Designing a minibinder against UPF0102 protein E7355_03650

A phenylalanine, set beside a proline in a loop, was the landmark of this site on UPF0102 protein E7355_03650, from a Clostridiales bacterium. Near it ran a target helix bearing lysine, glutamine, tyrosine and leucine side chains. Every structure and outcome described here was computed, and none was measured in an experiment.

The target sequence, possibly a single domain of the protein, was: MSNSPQDVYKKVLGKKGEKAVEKHLKKAGMKILYRNFQTPFGEADLIAEDNDEVVFIEVKTRTTENFGSGAEAVGKTKQQRYYKIAQYYGLQTGVEVNARFDVAEVSADLQINYYKNAF

The 68-residue starting binder was: SPEKIVERMARIAYKYARGNKEAEEEARRLVELTMEAVRRGDDEKYVEFFSELLDYVALIRARARAAQ

In silico complex, binder last:
Amino acid sequence: MSNSPQDVYKKVLGKKGEKAVEKHLKKAGMKILYRNFQTPFGEADLIAEDNDEVVFIEVKTRTTENFGSGAEAVGKTKQQRYYKIAQYYGLQTGVEVNARFDVAEVSADLQINYYKNAF
Amino acid sequence: SPEKIVERMARIAYKYARGNKEAEEEARRLVELTMEAVRRGDDEKYVEFFSELLDYVALIRARARAAQ
Repeated sequence: MSNSPQDVYKKVLGKKGEKAVEKHLKKAGMKILYRNFQTPFGEADLIAEDNDEVVFIEVKTRTTENFGSGAEAVGKTKQQRYYKIAQYYGLQTGVEVNARFDVAEVSADLQINYYKNAF
Repeated sequence: SPEKIVERMARIAYKYARGNKEAEEEARRLVELTMEAVRRGDDEKYVEFFSELLDYVALIRARARAAQ
């Protein structure tokens, strides 16, 4: 296990990005339910409530400007993981989940591009 | 606990499988495989079998809706 300065720096940037997304969600009137929700199928970065929907948000931090595109699609494999995460969430909480899947794209200066119903 | 989560999914699976011999047999098989993996601490098999169980339950739930 390595805790190099670069590894610590990337973790701090990721945490700052997630906090920026949380702020964005709160300004949009959404309630944060869980952070880093762990399941056997993977982790959901953020889970929030938006009216009657339980929103699973993938947080993407852009650290390279060479790619240019602001909206990279979440791959099919990761989409399938999120669907199972949502099923697991319902089993754990005992509620029927009206699920929505969003993407929050975070630039290096912590600006947010938010994609509702991204998949 | 993983056991409790699998038990909850098992109840749902058996509910939708009721009256269909093939579905009852498959749901039981997947539940038993999943629970055995939980009990022996085999995380890789747990994820594998529970994932199959979730997919199968989604399938038999879809069949039930189409039959309405």

The binder's first helix reached the target through Ile5, Arg8 and Met9, and its third helix through Tyr46, Val47, Phe50, Ser51, Leu54 and Asp55. Each round applied edits to the working design, meaning the best binder so far, and was compared with it.

Round 1 introduced Leu54Val, and the prediction was looser binding. In the binder's third helix, Leu54 had rested against target Phe41, Lys84 and Gln87, spanning loop and helix. The variant could not be placed reliably on the target. Valine is shorter and less comfortable in a helix, so it may have failed to bridge that gap. The edit was dropped.

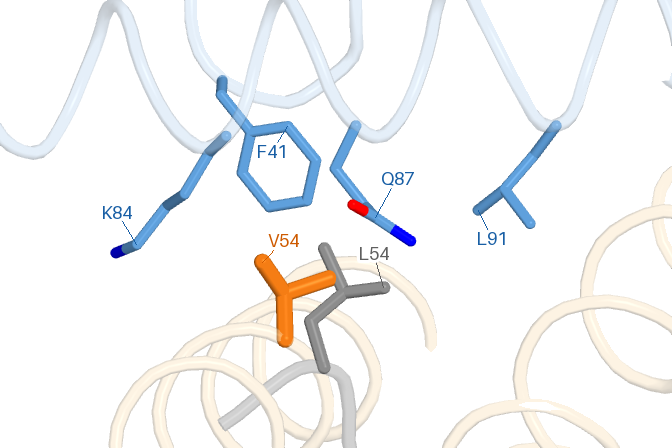
Leu54Val near target Phe41, Lys84, Gln87 and Leu91, with the old side chain gray, the new one orange and target residues blue. Here and below, any dashes link polar atoms that lie close in one sampled model; a bond that most other predictions lack is treated as absent in the text.

With Phe50Ile in round 2, the working design remained the better predicted binder. Phe50, one turn before Leu54, had lain against the target's aromatic Phe41 and Tyr88. The binder shifted, and isoleucine touched Pro40 and Phe41 but not Tyr88. A compact, branched side chain apparently could not cover what the flat ring had.

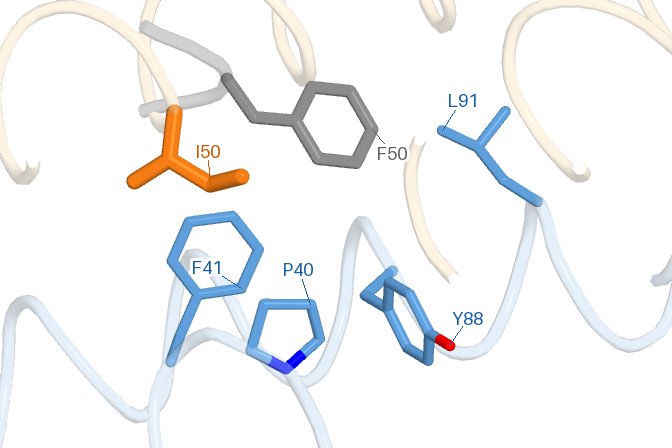
Phe50Ile with target Pro40, Phe41, Tyr88 and Leu91.

For the Phe50Tyr variant of round 3, the predicted strength of binding persisted. Tyrosine kept target Phe41 and Tyr88 and added Pro40. As the binder shifted, its Ile5 traded target Leu91 for Pro40 and its Met9 gained Tyr88 and Gln92, while Arg8 lost a hydrogen bond to the Leu91 backbone and Leu54 left Lys84. Gains and losses seemed to cancel, and phenylalanine stayed.

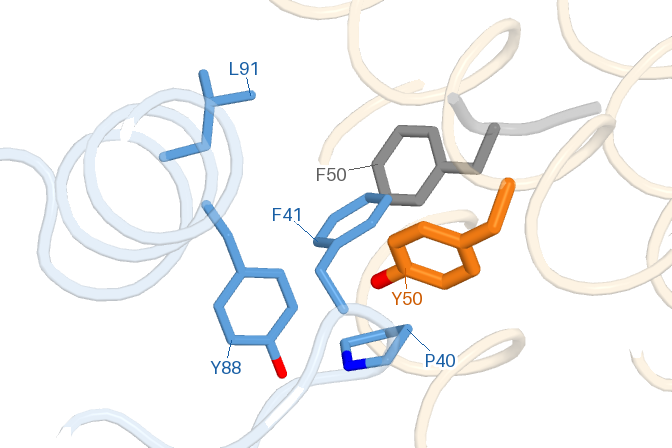
Phe50Tyr with target Pro40, Phe41, Tyr88 and Leu91.

In round 4, the modelled interaction made by the Val47Thr and Leu54Val variant lost a great deal of strength against the working design. Val47, in the third helix, had touched target Pro40, and threonine put a hydroxyl into that nonpolar contact. No dependable binding position emerged. The loss exceeded that from Leu54Val alone, suggesting an added cost from threonine, though it was never tried by itself.

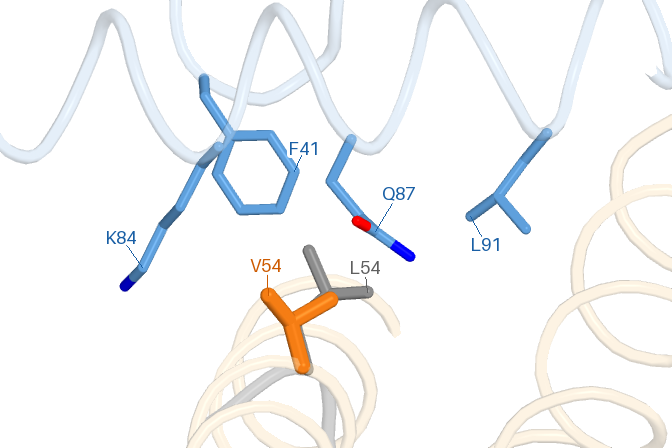
Leu54Val with target Phe41, Lys84, Gln87 and Leu91.

Judged against the working design, the Tyr46Ile variant of round 5 had a looser predicted hold. Tyr46, early in the third helix, had leaned on target Pro40, and without it the binder's placement became uncertain. Aromatic rings stack well against proline, which may explain why a merely hydrophobic replacement fell short.

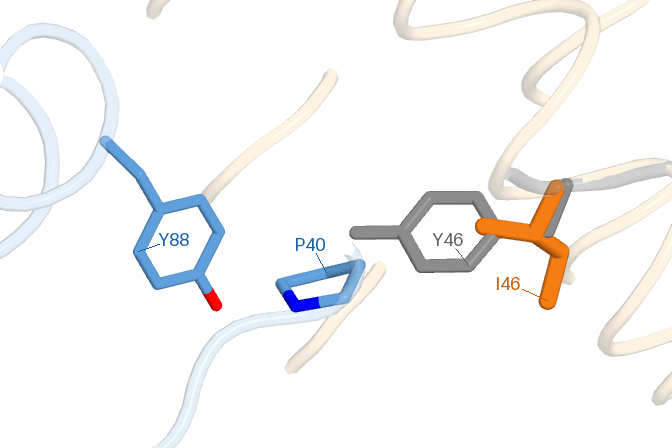
Tyr46Ile, laid onto the earlier pose, with target Pro40 and Tyr88.

Round 6 paired Arg8Tyr with Tyr46Glu, and much looser binding was predicted. Arg8, in the first helix, had touched target Leu91 and hydrogen-bonded to the backbone of Leu91 and Gln92. Tyrosine lacks arginine's flexible reach, while glutamate put a charge where a ring had met target Pro40. No trustworthy complex resulted, and either edit could have been responsible.

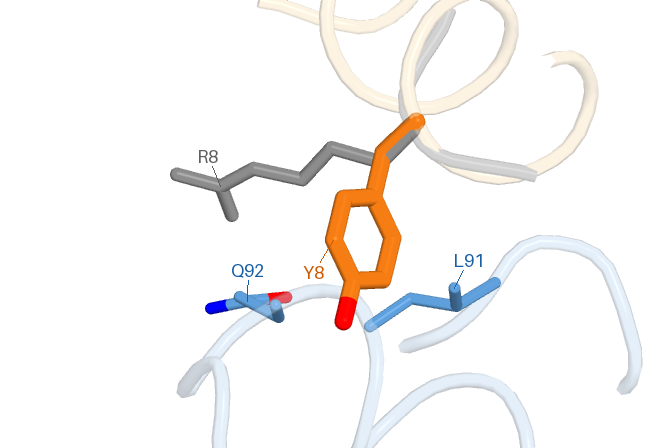
Arg8Tyr, laid onto the earlier pose, with target Leu91 and Gln92.

When Arg8Met and Leu54Met went ahead in round 7, the working design was again the better predicted binder. Met8 still touched target Leu91 but could not make arginine's hydrogen bonds. Met54 kept target Phe41, Lys84 and Gln87, although binder Ser51 slipped off Phe41. The missing hydrogen bonds or methionine's greater flexibility might have mattered, but the pairing left that open.

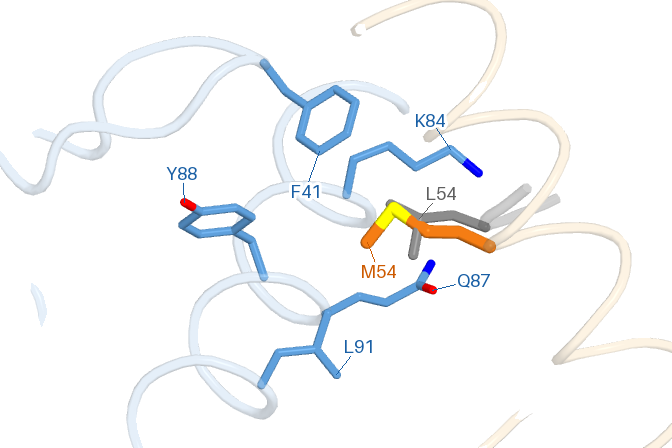
Leu54Met with target Phe41, Lys84, Gln87, Tyr88 and Leu91.

For the Tyr46Leu variant of round 8, the computed strength of binding shrank sharply. The ring that had met target Pro40 was gone, and the binder found no convincing position. Leucine suits helices well, so this result, alongside isoleucine's, pointed to a need for tyrosine's shape. The contacts did not explain why leucine fared worse than isoleucine.

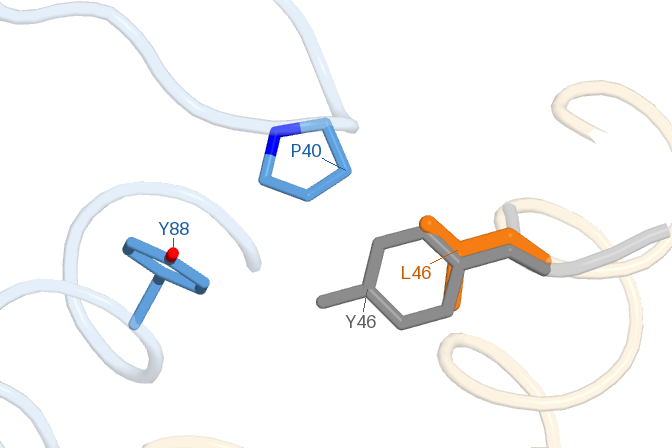
Tyr46Leu with target Pro40 and Tyr88.

In round 9, the predicted interaction made by the Met9Gln and Asp55Tyr variant lost much of the working design's strength. Met9, in the first helix, had lain against target Leu91, and Asp55, in the third, had formed a salt bridge with target Lys84. The edits made a greasy contact polar and removed a charge pair. The complex could not be modelled with confidence, and their separate costs were unknown.

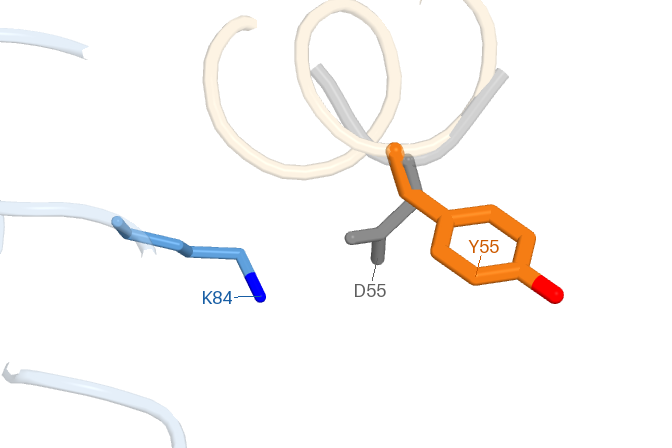
Asp55Tyr, laid onto the earlier pose, with target Lys84.

Judged against the working design, the modelled hold of round 10's Ser51Met variant was neither firmer nor looser. Like serine, methionine touched target Phe41 and Lys84 from the third helix. The binder shifted: Ile5 and Phe50 gained target Pro40 and Met9 gained Tyr88, but Ile5 and Met9 left Leu91, and Arg8 lost its bond to that residue's backbone. Extra bulk seemed only to redistribute contacts, so serine stayed.

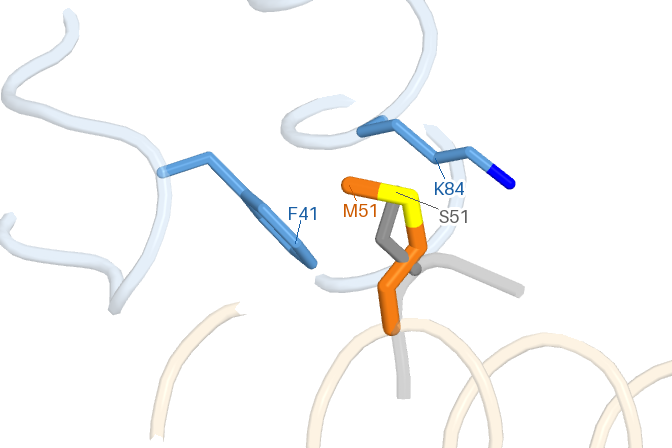
Ser51Met with target Phe41 and Lys84.

Round 11 introduced Ile5Thr and Val57Ile, and the prediction was tighter binding. In the first helix, Ile5 had touched target Tyr88 and Leu91, whereas the smaller threonine met Pro40 and Tyr88. In the third, Val57 had made no lasting contact, whereas the longer isoleucine reached target Leu91. The binder settled differently, with Met9 and Leu54 gaining target Tyr88 and Phe50 gaining Pro40, while Arg8 lost its bond to the Leu91 backbone and Leu54 left Lys84. Fuller burial of the target's nonpolar surface was a plausible cause, though neither edit could be credited alone. Both entered the working design.

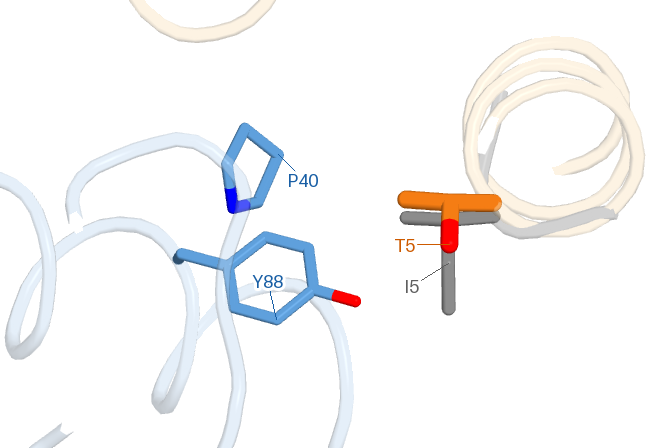
Ile5Thr with target Pro40 and Tyr88, the old binder laid onto the new pose.

With Tyr46Leu and Leu54Val in round 12, the updated working design was by far the better predicted binder. Tyr46 had still rested on target Pro40, and Leu54 had been nestled among target Phe41, Gln87, Tyr88 and Leu91. The variant had no credible placement. Each edit had already been costly alone, and the new arrangement evidently could not absorb the pair.

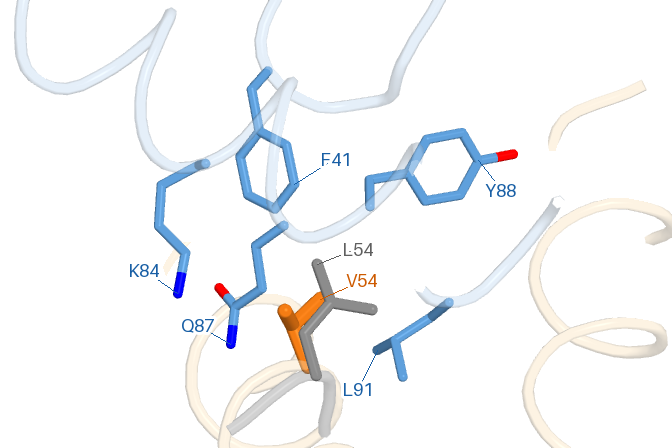
Leu54Val, laid onto the earlier pose, with target Phe41, Lys84, Gln87, Tyr88 and Leu91.

For the Met9Ala variant of round 13, the expected strength of binding shrank. Methionine had spanned target Tyr88 and Leu91, but alanine reached only Leu91. Binder Thr5 and Arg8 gained contact with Leu91, Arg8 recovering its backbone bond, while Phe50 left target Pro40, Leu54 left Tyr88 and Asp55 lost a hydrogen bond to Gln87. The long side chain probably helped seat both helices, and it was retained.

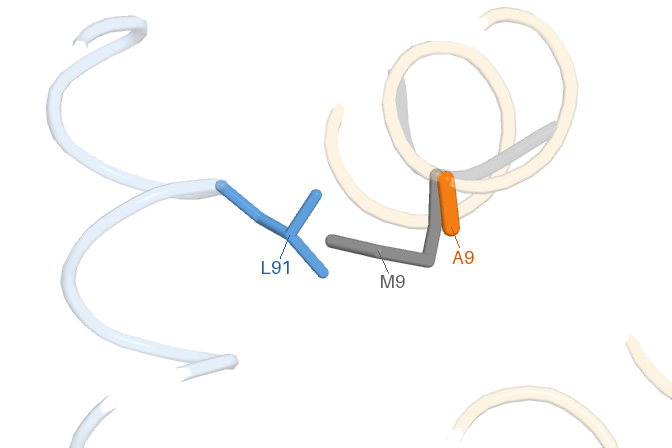
Met9Ala with target Leu91, the old binder laid onto the new pose.

In round 14, the computed interaction made by the Leu54Ala variant lost heavily against the working design. A lone methyl replaced the leucine lodged among target Phe41, Gln87, Tyr88 and Leu91, and no reliable binding position remained. Since alanine favors helices, the likely problem was unfilled space at the center of the interface, consistent with valine's milder loss.

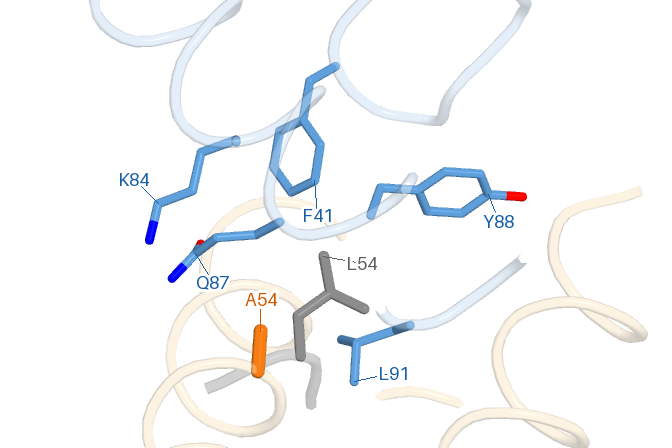
Leu54Ala with target Phe41, Lys84, Gln87, Tyr88 and Leu91.

Judged against the working design, the Ala58Thr variant of round 15 had a firmer predicted hold. Ala58, one turn beyond Leu54, had only grazed target Gln87, whereas threonine hydrogen-bonded to it. A small hydroxyl-bearing side chain suits a glutamine amide, and with no other contact changes seen, this bond was the likeliest source of the gain. The edit joined the working design.

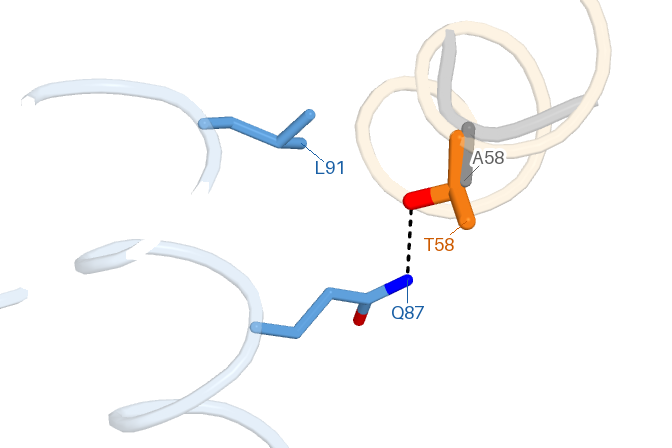
Ala58Thr with target Gln87 and Leu91.

Round 16 combined Phe50Leu with Leu54Lys, and far looser binding was predicted. Phe50 had covered target Pro40, Phe41 and Tyr88, and Leu54 had filled the adjoining space. The variant could not be positioned with any assurance. Losing the ring and placing a positive charge in a largely nonpolar spot near target Lys84 were both plausible causes.

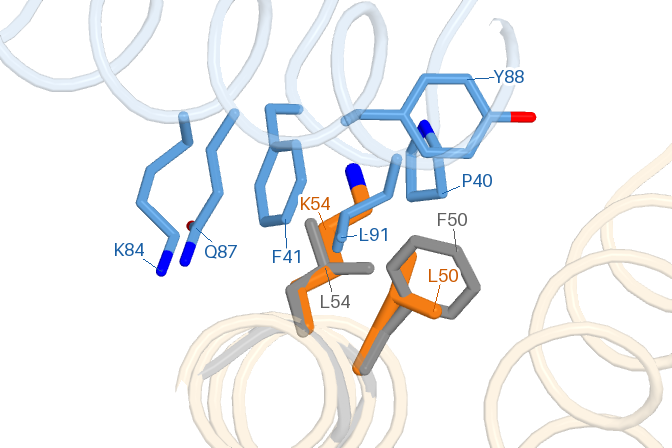
Phe50Leu and Leu54Lys, laid onto the earlier pose, with target Pro40, Phe41, Lys84, Gln87, Tyr88 and Leu91.

When Phe50Trp and Arg61Ile went ahead in round 17, the working design was much the better predicted binder. Tryptophan kept target Pro40, Phe41 and Tyr88. Arg61, farther along the third helix, had touched target Leu91 and hydrogen-bonded to the Gly90 backbone, but isoleucine merely brushed Leu91. Binder Val47 and Ser51 also left target Phe41, and Arg65 lost its salt bridge with target Glu96. The bulkier ring may have pried the helix away, or the missing arginine may have loosened its end.

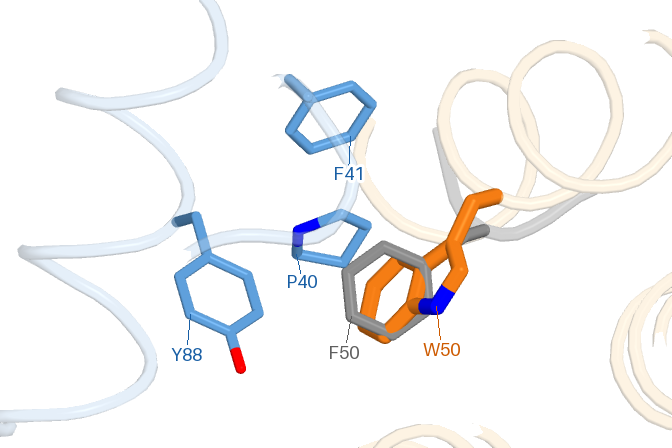
Phe50Trp with target Pro40, Phe41 and Tyr88.

The best design overall was therefore the one from round 15, carrying Ile5Thr, Val57Ile and Ala58Thr. It was predicted to bind far better than the start, with a confidently modelled interface.

Its sequence was: SPEKTVERMARIAYKYARGNKEAEEEARRLVELTMEAVRRGDDEKYVEFFSELLDYITLIRARARAAQ

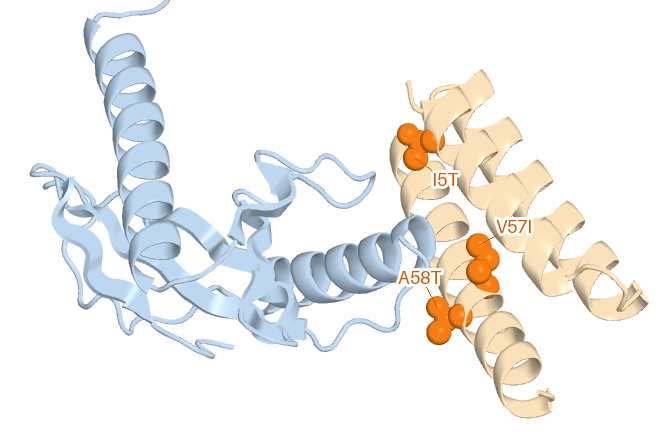
The final complex, with the target pale blue, the binder pale orange and side chains that differ from the start as orange spheres.

The predictions favored a binder that covered the target's Pro40, Phe41, Tyr88 and Leu91 with well-fitted side chains. That meant tyrosine at binder position 46, phenylalanine or tyrosine at 50, leucine at 54 and a long nonpolar residue such as methionine at 9. Thr5 and Ile57 helped as a pair, Val47 lay against target Phe41, and position 51 accepted serine or methionine.

Around that core, the favored design placed polar partners: Ser51 and Asp55 for target Lys84, Asp55 and Thr58 for Gln87, Arg61 for the Gly90 backbone, and Arg65 for the Gly94 backbone and Glu96. Of these, only Thr58 was shown by a single edit to improve predicted binding. The predictions argued against aliphatic replacements for the rings at 46 and 50 and against shortening 9 or 54. Less certainly, because those edits came in pairs, they also discouraged charges at 46 or 54 and the removal of Asp55 or Arg61.